Target, a UDP-glucoronosyl and UDP-glucosyl transferase from Pedobacter westerhofensis: MKYASVYVTNGGYGGTMLSITQQLPMLAAGLHEGKNEICARIGYFKIGIDLKTETPAPHAIYQGVREILKNKEYKENVTRLAEKINSYDSNKLCADYIEELID

Starting minibinder, 76 residues: SPNYEFSPNPEIRRAQDRIVDIFEPYPNVTVKSVRPVEIPDIEGGRPVIRFLVVLDVIMDGREVELIFELEVVPLN

Folding the sequences together gives this model.
Amino acid sequence: MKYASVYVTNGGYGGTMLSITQQLPMLAAGLHEGKNEICARIGYFKIGIDLKTETPAPHAIYQGVREILKNKEYKENVTRLAEKINSYDSNKLCADYIEELID
Amino acid sequence: SPNYEFSPNPEIRRAQDRIVDIFEPYPNVTVKSVRPVEIPDIEGGRPVIRFLVVLDVIMDGREVELIFELEVVPLN
Repeated sequence: MKYASVYVTNGGYGGTMLSITQQLPMLAAGLHEGKNEICARIGYFKIGIDLKTETPAPHAIYQGVREILKNKEYKENVTRLAEKINSYDSNKLCADYIEELID
Repeated sequence: SPNYEFSPNPEIRRAQDRIVDIFEPYPNVTVKSVRPVEIPDIEGGRPVIRFLVVLDVIMDGREVELIFELEVVPLN
């Protein structure tokens, strides 16, 4: 049984929405093509940590994971956001995409 | 052993094997899945192939799942 799951996103909209609908707190690592804006929002709303780089060093990933595991606020915030999103029937479309990607 | 589906495409299969091999030296890491994204995105005007990678990582005596996207530019 795994203790926790963390998604490392480059700040793309699709990957970020996938993480939210799966209730996964995030490490965000994207700067180009508007991805820095999504990554900054991930950090601001504390649904993850914005690493503010496209090439996070292993140490930065390790420390980010440890912080997310230490502070349950990240999981709680992303869970609340997922519940809001799922209430608008967008959940089925996201779930279908997730199943296609995972299969 | 890694729990991922074998791709019949040799180029994708080789990329999957290379990704799995990256993590082999790390005894605290188990590759659970390396699955290609069926709808490729375009970065910098080029198509890229993306993989969704799922790892089980032992951290401080606990199993943590890391999920991330990895991009591979197709070779000629």

The site combines a target strand, A4 to T9, with a helix carrying target Y62, V65 and R66. The binder's third strand pairs with the target strand, backbone to backbone. All structures and binding effects here are computed, not measured. Residues belong to the binder unless marked as the target's.

The first candidate combines R35F, E65D and L66F. R35 has no stable contact, L66 grazes target V6 and V65, and E65 pairs with the target strand, hydrogen-bonds to target S5 and forms a salt bridge with target K2. This binder is predicted to underperform the starting design. It cannot be placed reliably, and no single substitution can be blamed.

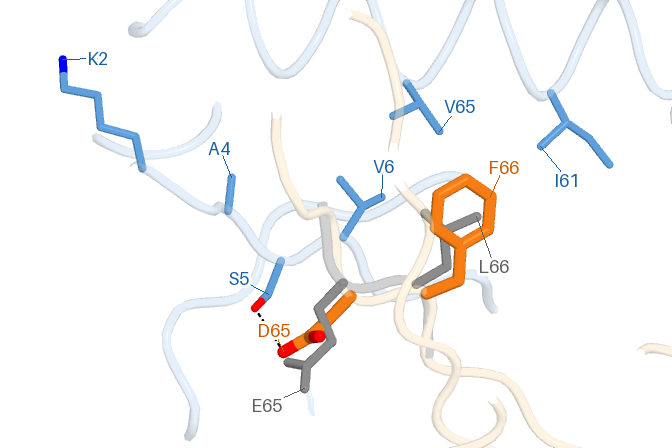
E65D and L66F beside target K2, S5, V6 and V65, with old side chains gray, new ones orange and target residues blue. Dashes in these pictures mark polar contacts in a single prediction; a bond that most other predictions lack is treated as absent in the text.

V64E and E71R replace residues that lightly touch the target, V64 at target A4, V65 and L69, and E71 at target N10. The predicted effect is a large loss of binding. The pose is uncertain, but a charge among those nonpolar neighbours of position 64 is plausibly costly.

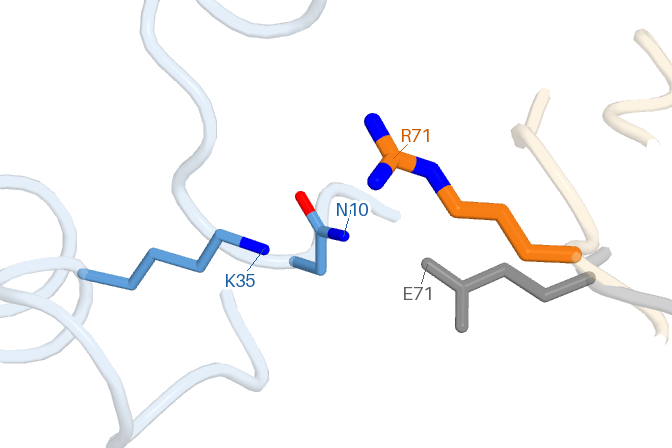
E71R, laid onto the earlier pose, with target N10 and K35.

V73I enlarges a third-strand residue with no stable target contact. With it, predicted binding holds steady. I73 also stays clear of the target, and a new contact between L52 and target L18 brings no evident benefit.

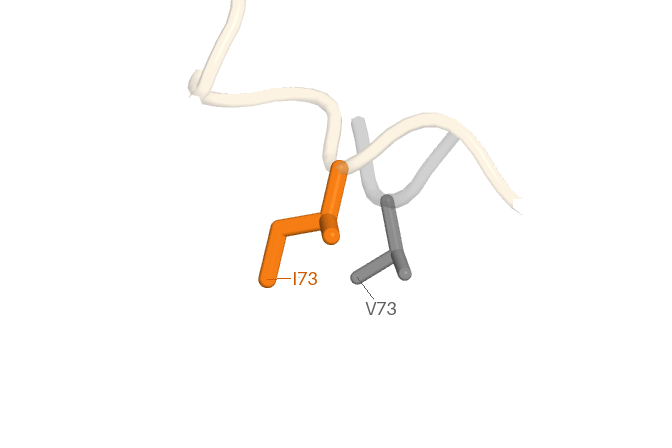
V73I, with no target residue near enough to draw.

V64Y and L66W put aromatic rings where smaller side chains brush target A4, V6, V65 and L69. Under this pair, computed affinity goes down sharply. No dependable pose emerges; one or both rings may be too large for the space between the target's strand and helix.

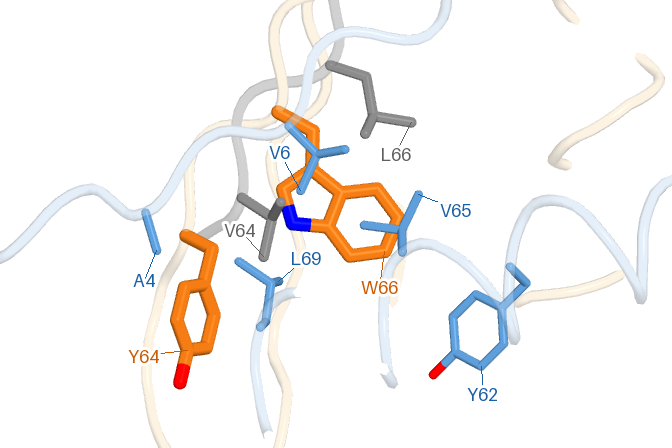
V64Y and L66W among target A4, V6, Y62, V65 and L69.

I39V and P40L alter residues off the interface, while the accompanying R62E replaces an arginine that lies against target Y3 and hydrogen-bonds to it. Modelled engagement likely remains steady. E62 touches target M1 instead, and E43 loses its salt bridge to target K35, suggesting that neither original interaction is essential.

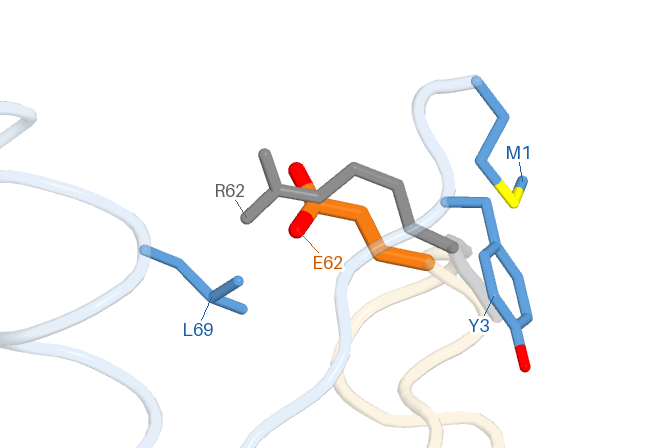
R62E with target M1, Y3 and L69.

E69I removes a third-strand glutamate that hydrogen-bonds to target Y7. As a result, predicted affinity decreases. The binder's placement becomes uncertain, possibly because isoleucine's side chain cannot supply that bond.

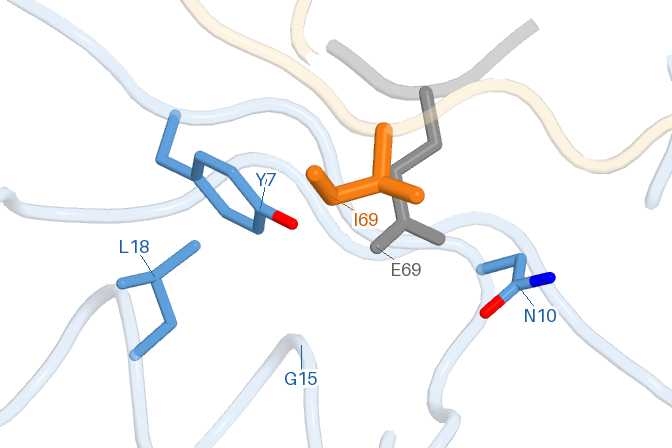
E69I with target Y7, N10, G15 and L18.

E43L and E65Q remove the charges that pair with target K35 and K2, respectively; E43 also lies near the like charge of target E33. This candidate is predicted to match the starting design. L43 has no lasting contact, but Q65 keeps the strand pairing and the bond to target S5, so the charge at 65 appears dispensable.

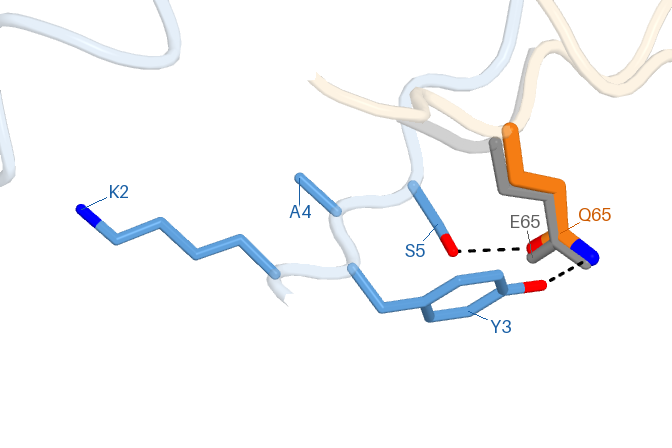
E65Q with target K2, Y3, A4 and S5.

R62K and E63R change the start of the third strand, where R62 meets target Y3 and E63 lies against target K2. They do essentially nothing to predicted binding. Both new residues keep that packing, and R63 retains the backbone bond to target Y3, which may explain why charge reversal is tolerated.

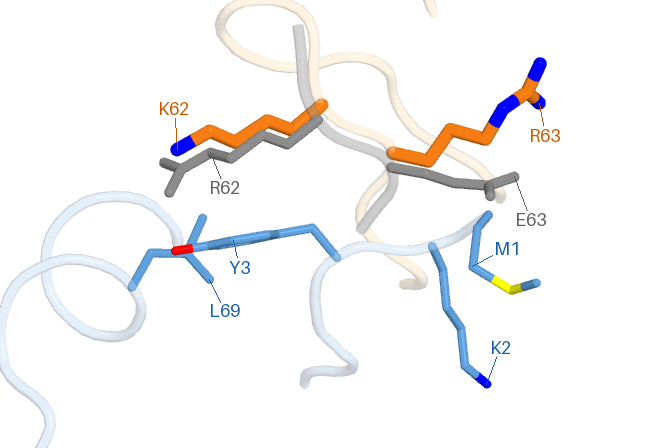
R62K and E63R with target M1, K2, Y3 and L69.

Y26E changes a loop residue without stable target contact, and F68Y adds a hydroxyl to a ring resting on target V8. With both, predicted binding improves, making this the best design so far. Y68 also reaches target I61, while E69 gains packing against target Y7, a backbone bond to target V8 and a hydrogen bond to target T9. Longer strand pairing could explain the gain. E26 makes no steady contact, but neither substitution is tested alone.

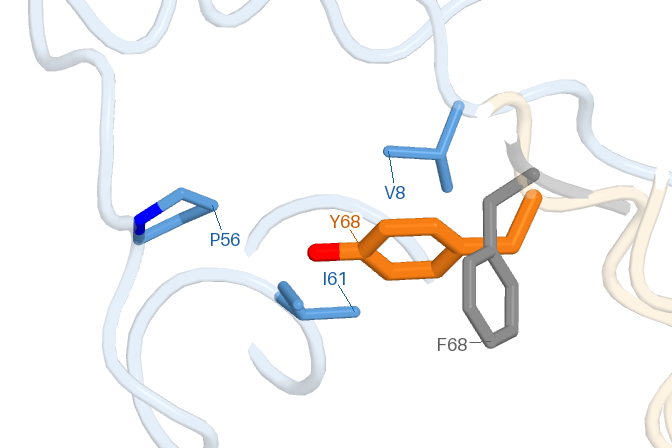
F68Y with target V8, P56 and I61.

On that background, L52Y and I67L replace residues that both lean on target Y7; I67 also pairs with the backbone of target V6 and V8. Computed affinity goes down. There is no trustworthy pose to inspect, though the fit around target Y7 may depend on side-chain shape.

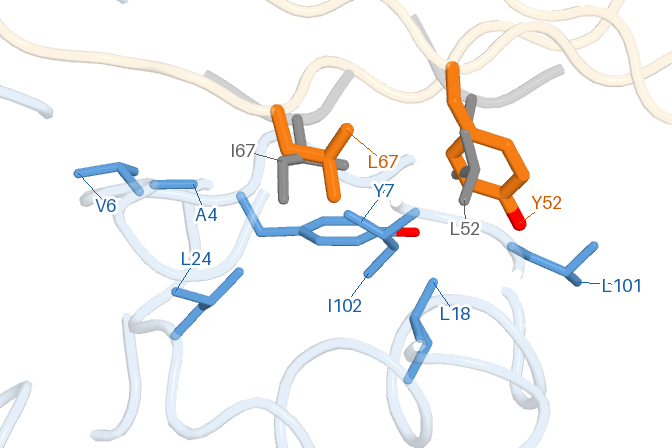
L52Y and I67L with target V6, Y7, L18 and L24.

F51R, R62Q and E63P come together. In the best design so far, F51 is off the interface, R62 touches target Y3, and E63 bonds to the backbone of target M1 and Y3. Modelled engagement likely intensifies, and all three are carried forward. P63 rests on target Y3, while R51 and Q62 make no stable contact. The binder shifts: Y68 leaves target I61, I22 meets target P58 and I61, and F23 meets target I61. Recruiting the binder's helix may account for the gain.

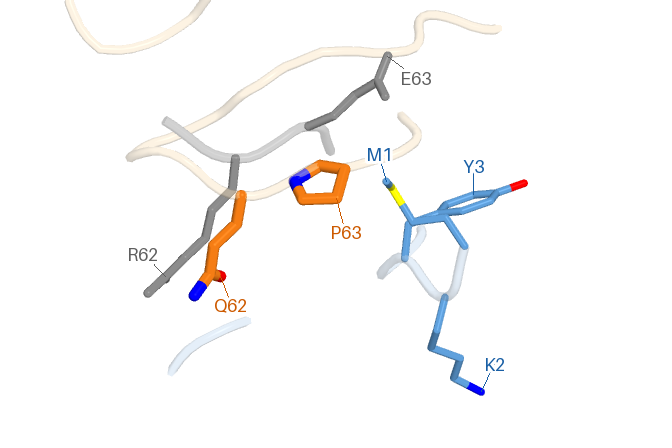
R62Q and E63P with target M1, K2 and Y3.

D60E lengthens a loop residue that hydrogen-bonds to target Y62 and forms a salt bridge with target R66. Predicted affinity holds. Glutamate preserves both bonds, so either acid seems to serve.

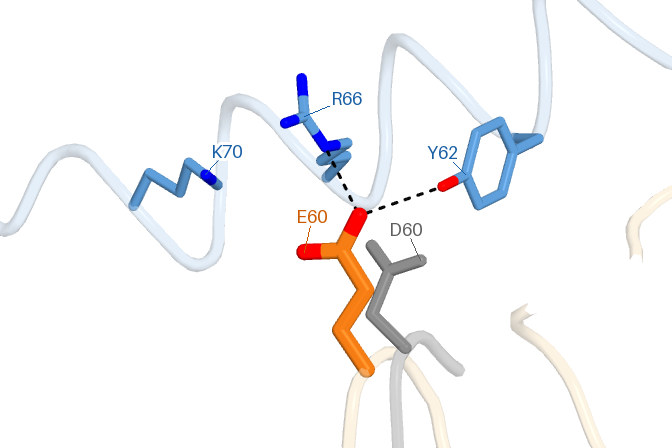
D60E with target Y62, R66 and K70.

The next candidate carries E26G, V29Q and E65R. E26 now contacts target P58, H59 and Y62, V29 touches target Y62, and E65 pairs with the target strand and bonds to target S5. It is expected to match the best design so far. G26 loses its contacts, Q29 stays on target Y62, and R65 keeps the pairing without the bond to target S5. New contacts, including a backbone bond from P63 to target A4, may compensate.

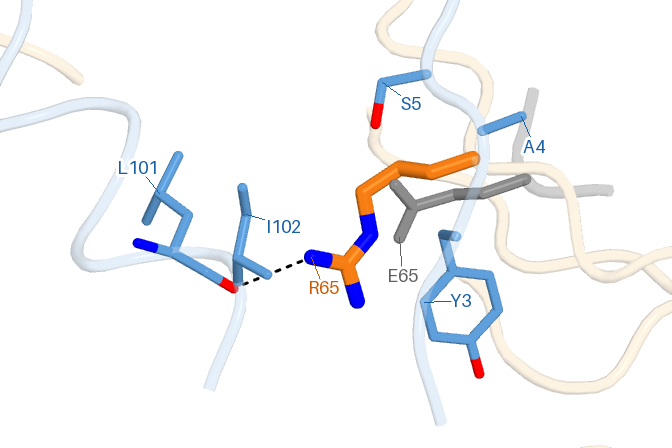
E65R with target Y3, A4, S5, L101 and I102.

E65N alone shortens and neutralizes the residue lying across target Y3 and S5. It leaves predicted binding essentially unchanged. N65 keeps the same contacts, supporting the idea that the backbone matters most here.

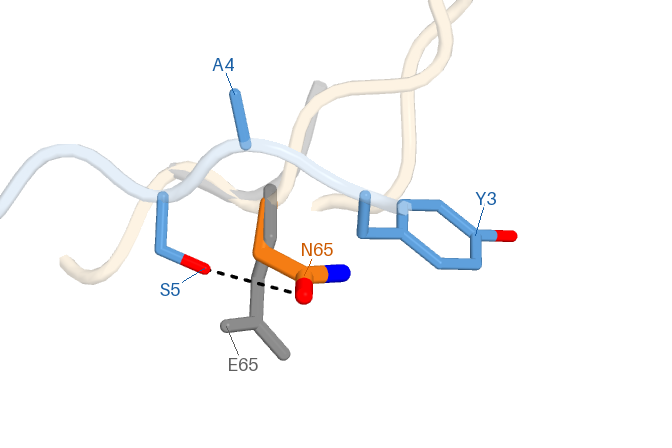
E65N with target Y3, A4 and S5.

E43S trims a first-strand residue that now only skims target G14 and G15. With it, modelled binding holds steady. S43 has no stable contact, and there was probably little to lose.

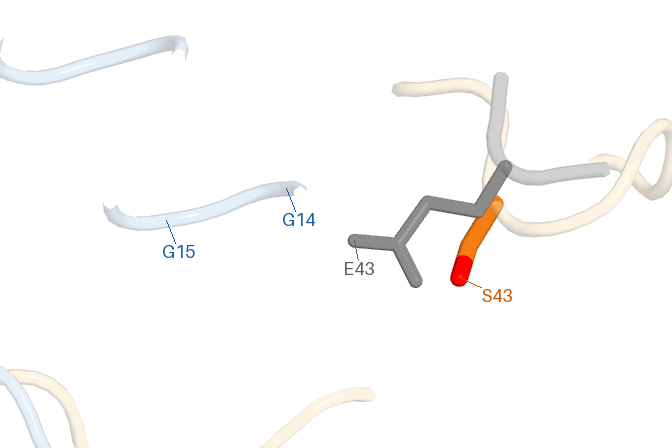
E43S with target G14 and G15.

L66I moves the branch point of a side chain resting on target V65. Predicted affinity goes up greatly, and this becomes the best design so far. I66 keeps that contact, F23 moves from target I61 to target Y62 and V65, and M59 gains target R66. Beta-branched residues suit strands, so isoleucine may steady this one and seat its neighbours better against the target helix.

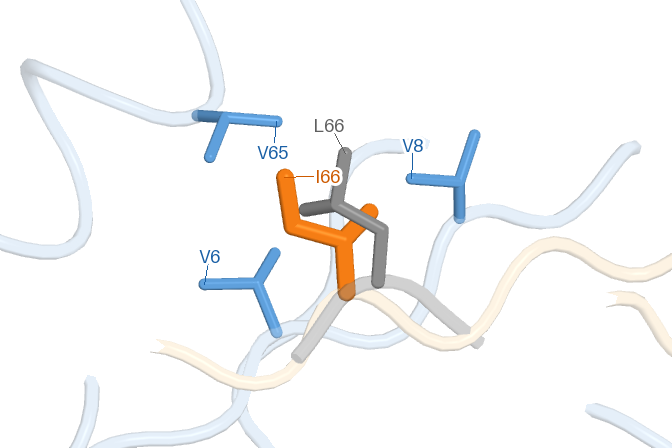
L66I with target V6, V8 and V65.

F23I replaces the ring on the binder's helix that now lies against target Y62 and V65. Modelled engagement likely fades, and by a large margin. I23 touches target I61 instead, and M59 loses target R66. The smaller side chain probably cannot cover the surface that the ring does.

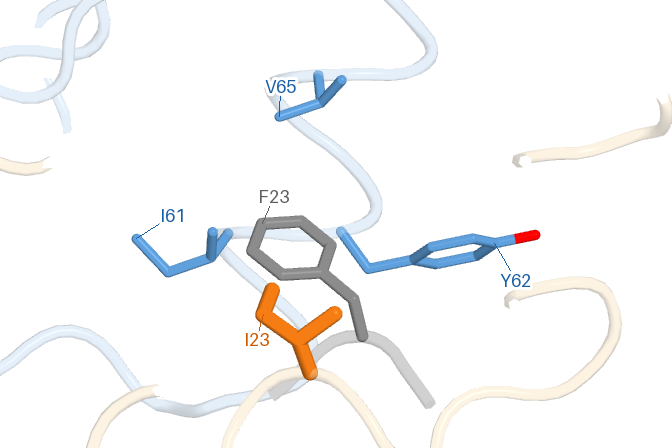
F23I with target I61, Y62 and V65.

G44D and R46K, both off the interface, accompany M59I, which replaces a second-strand residue touching target Y62, V65 and R66. Computed affinity holds. I59 moves to target L69 and I66 loses target V65; these contacts do not explain the unchanged result.

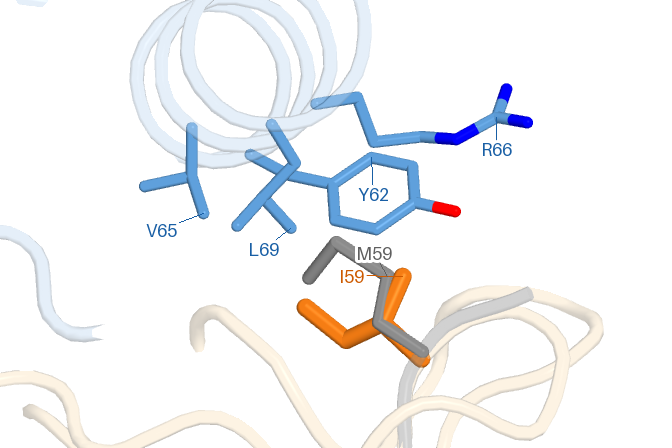
M59I with target Y62, V65, R66 and L69.

I22T and E43L change a helix residue seated on target P58 and I61 and a strand residue skimming target G14 and G15. This binder is predicted to fall far short of the best design so far. T22 keeps the same partners and L43 grazes target G14, but F23 loses target V65 and M59 loses target R66. A polar residue on a nonpolar patch is the likelier cause, since E43L was tolerated earlier, although in a different background.

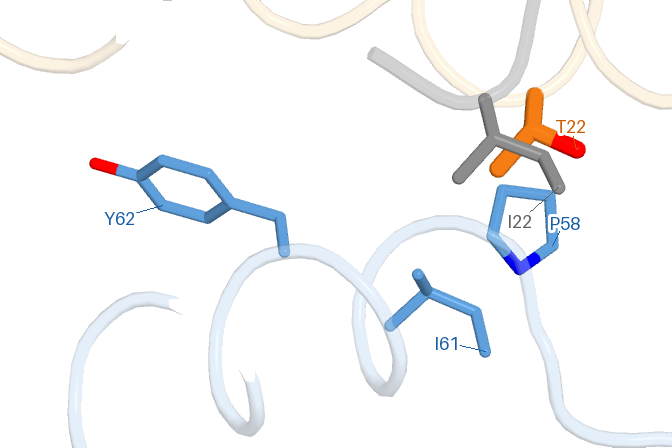
I22T with target P58, I61 and Y62.

The best design overall carries Y26E, F51R, R62Q, E63P, L66I and F68Y, and is predicted to bind far better than the start, with a confidently modelled interface: SPNYEFSPNPEIRRAQDRIVDIFEPEPNVTVKSVRPVEIPDIEGGRPVIRRLVVLDVIMDGQPVEIIYELEVVPLN

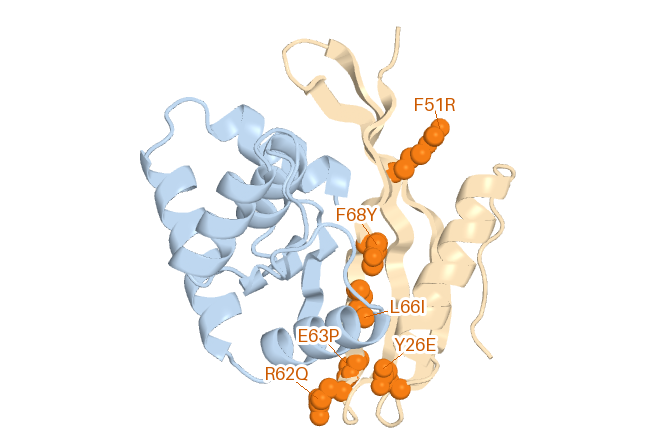
The final complex, with the target pale blue, the binder pale orange and side chains that differ from the start as orange spheres.

The predictions favor a binder that pairs with the target strand through positions 65, 67 and 69 and covers the target helix with nonpolar side chains. The clearest preferences are isoleucine at 66, phenylalanine at 23 against target Y62 and V65, and a hydrogen-bonding glutamate at 69 beside target Y7. Combined substitutions give weaker support to I22 on target P58 and I61, a small nonpolar residue at 64, L52 and I67 around target Y7, and P63 and Y68 along the strand.

Either acid at 60 can pair with target R66, and positions 43, 62 and 65 accept varied side chains. The predictions argue against removing the ring at 23 or placing isoleucine at 69 and, less directly, against aromatic bulk at 64 or 66, charge at 64 and polarity at 22.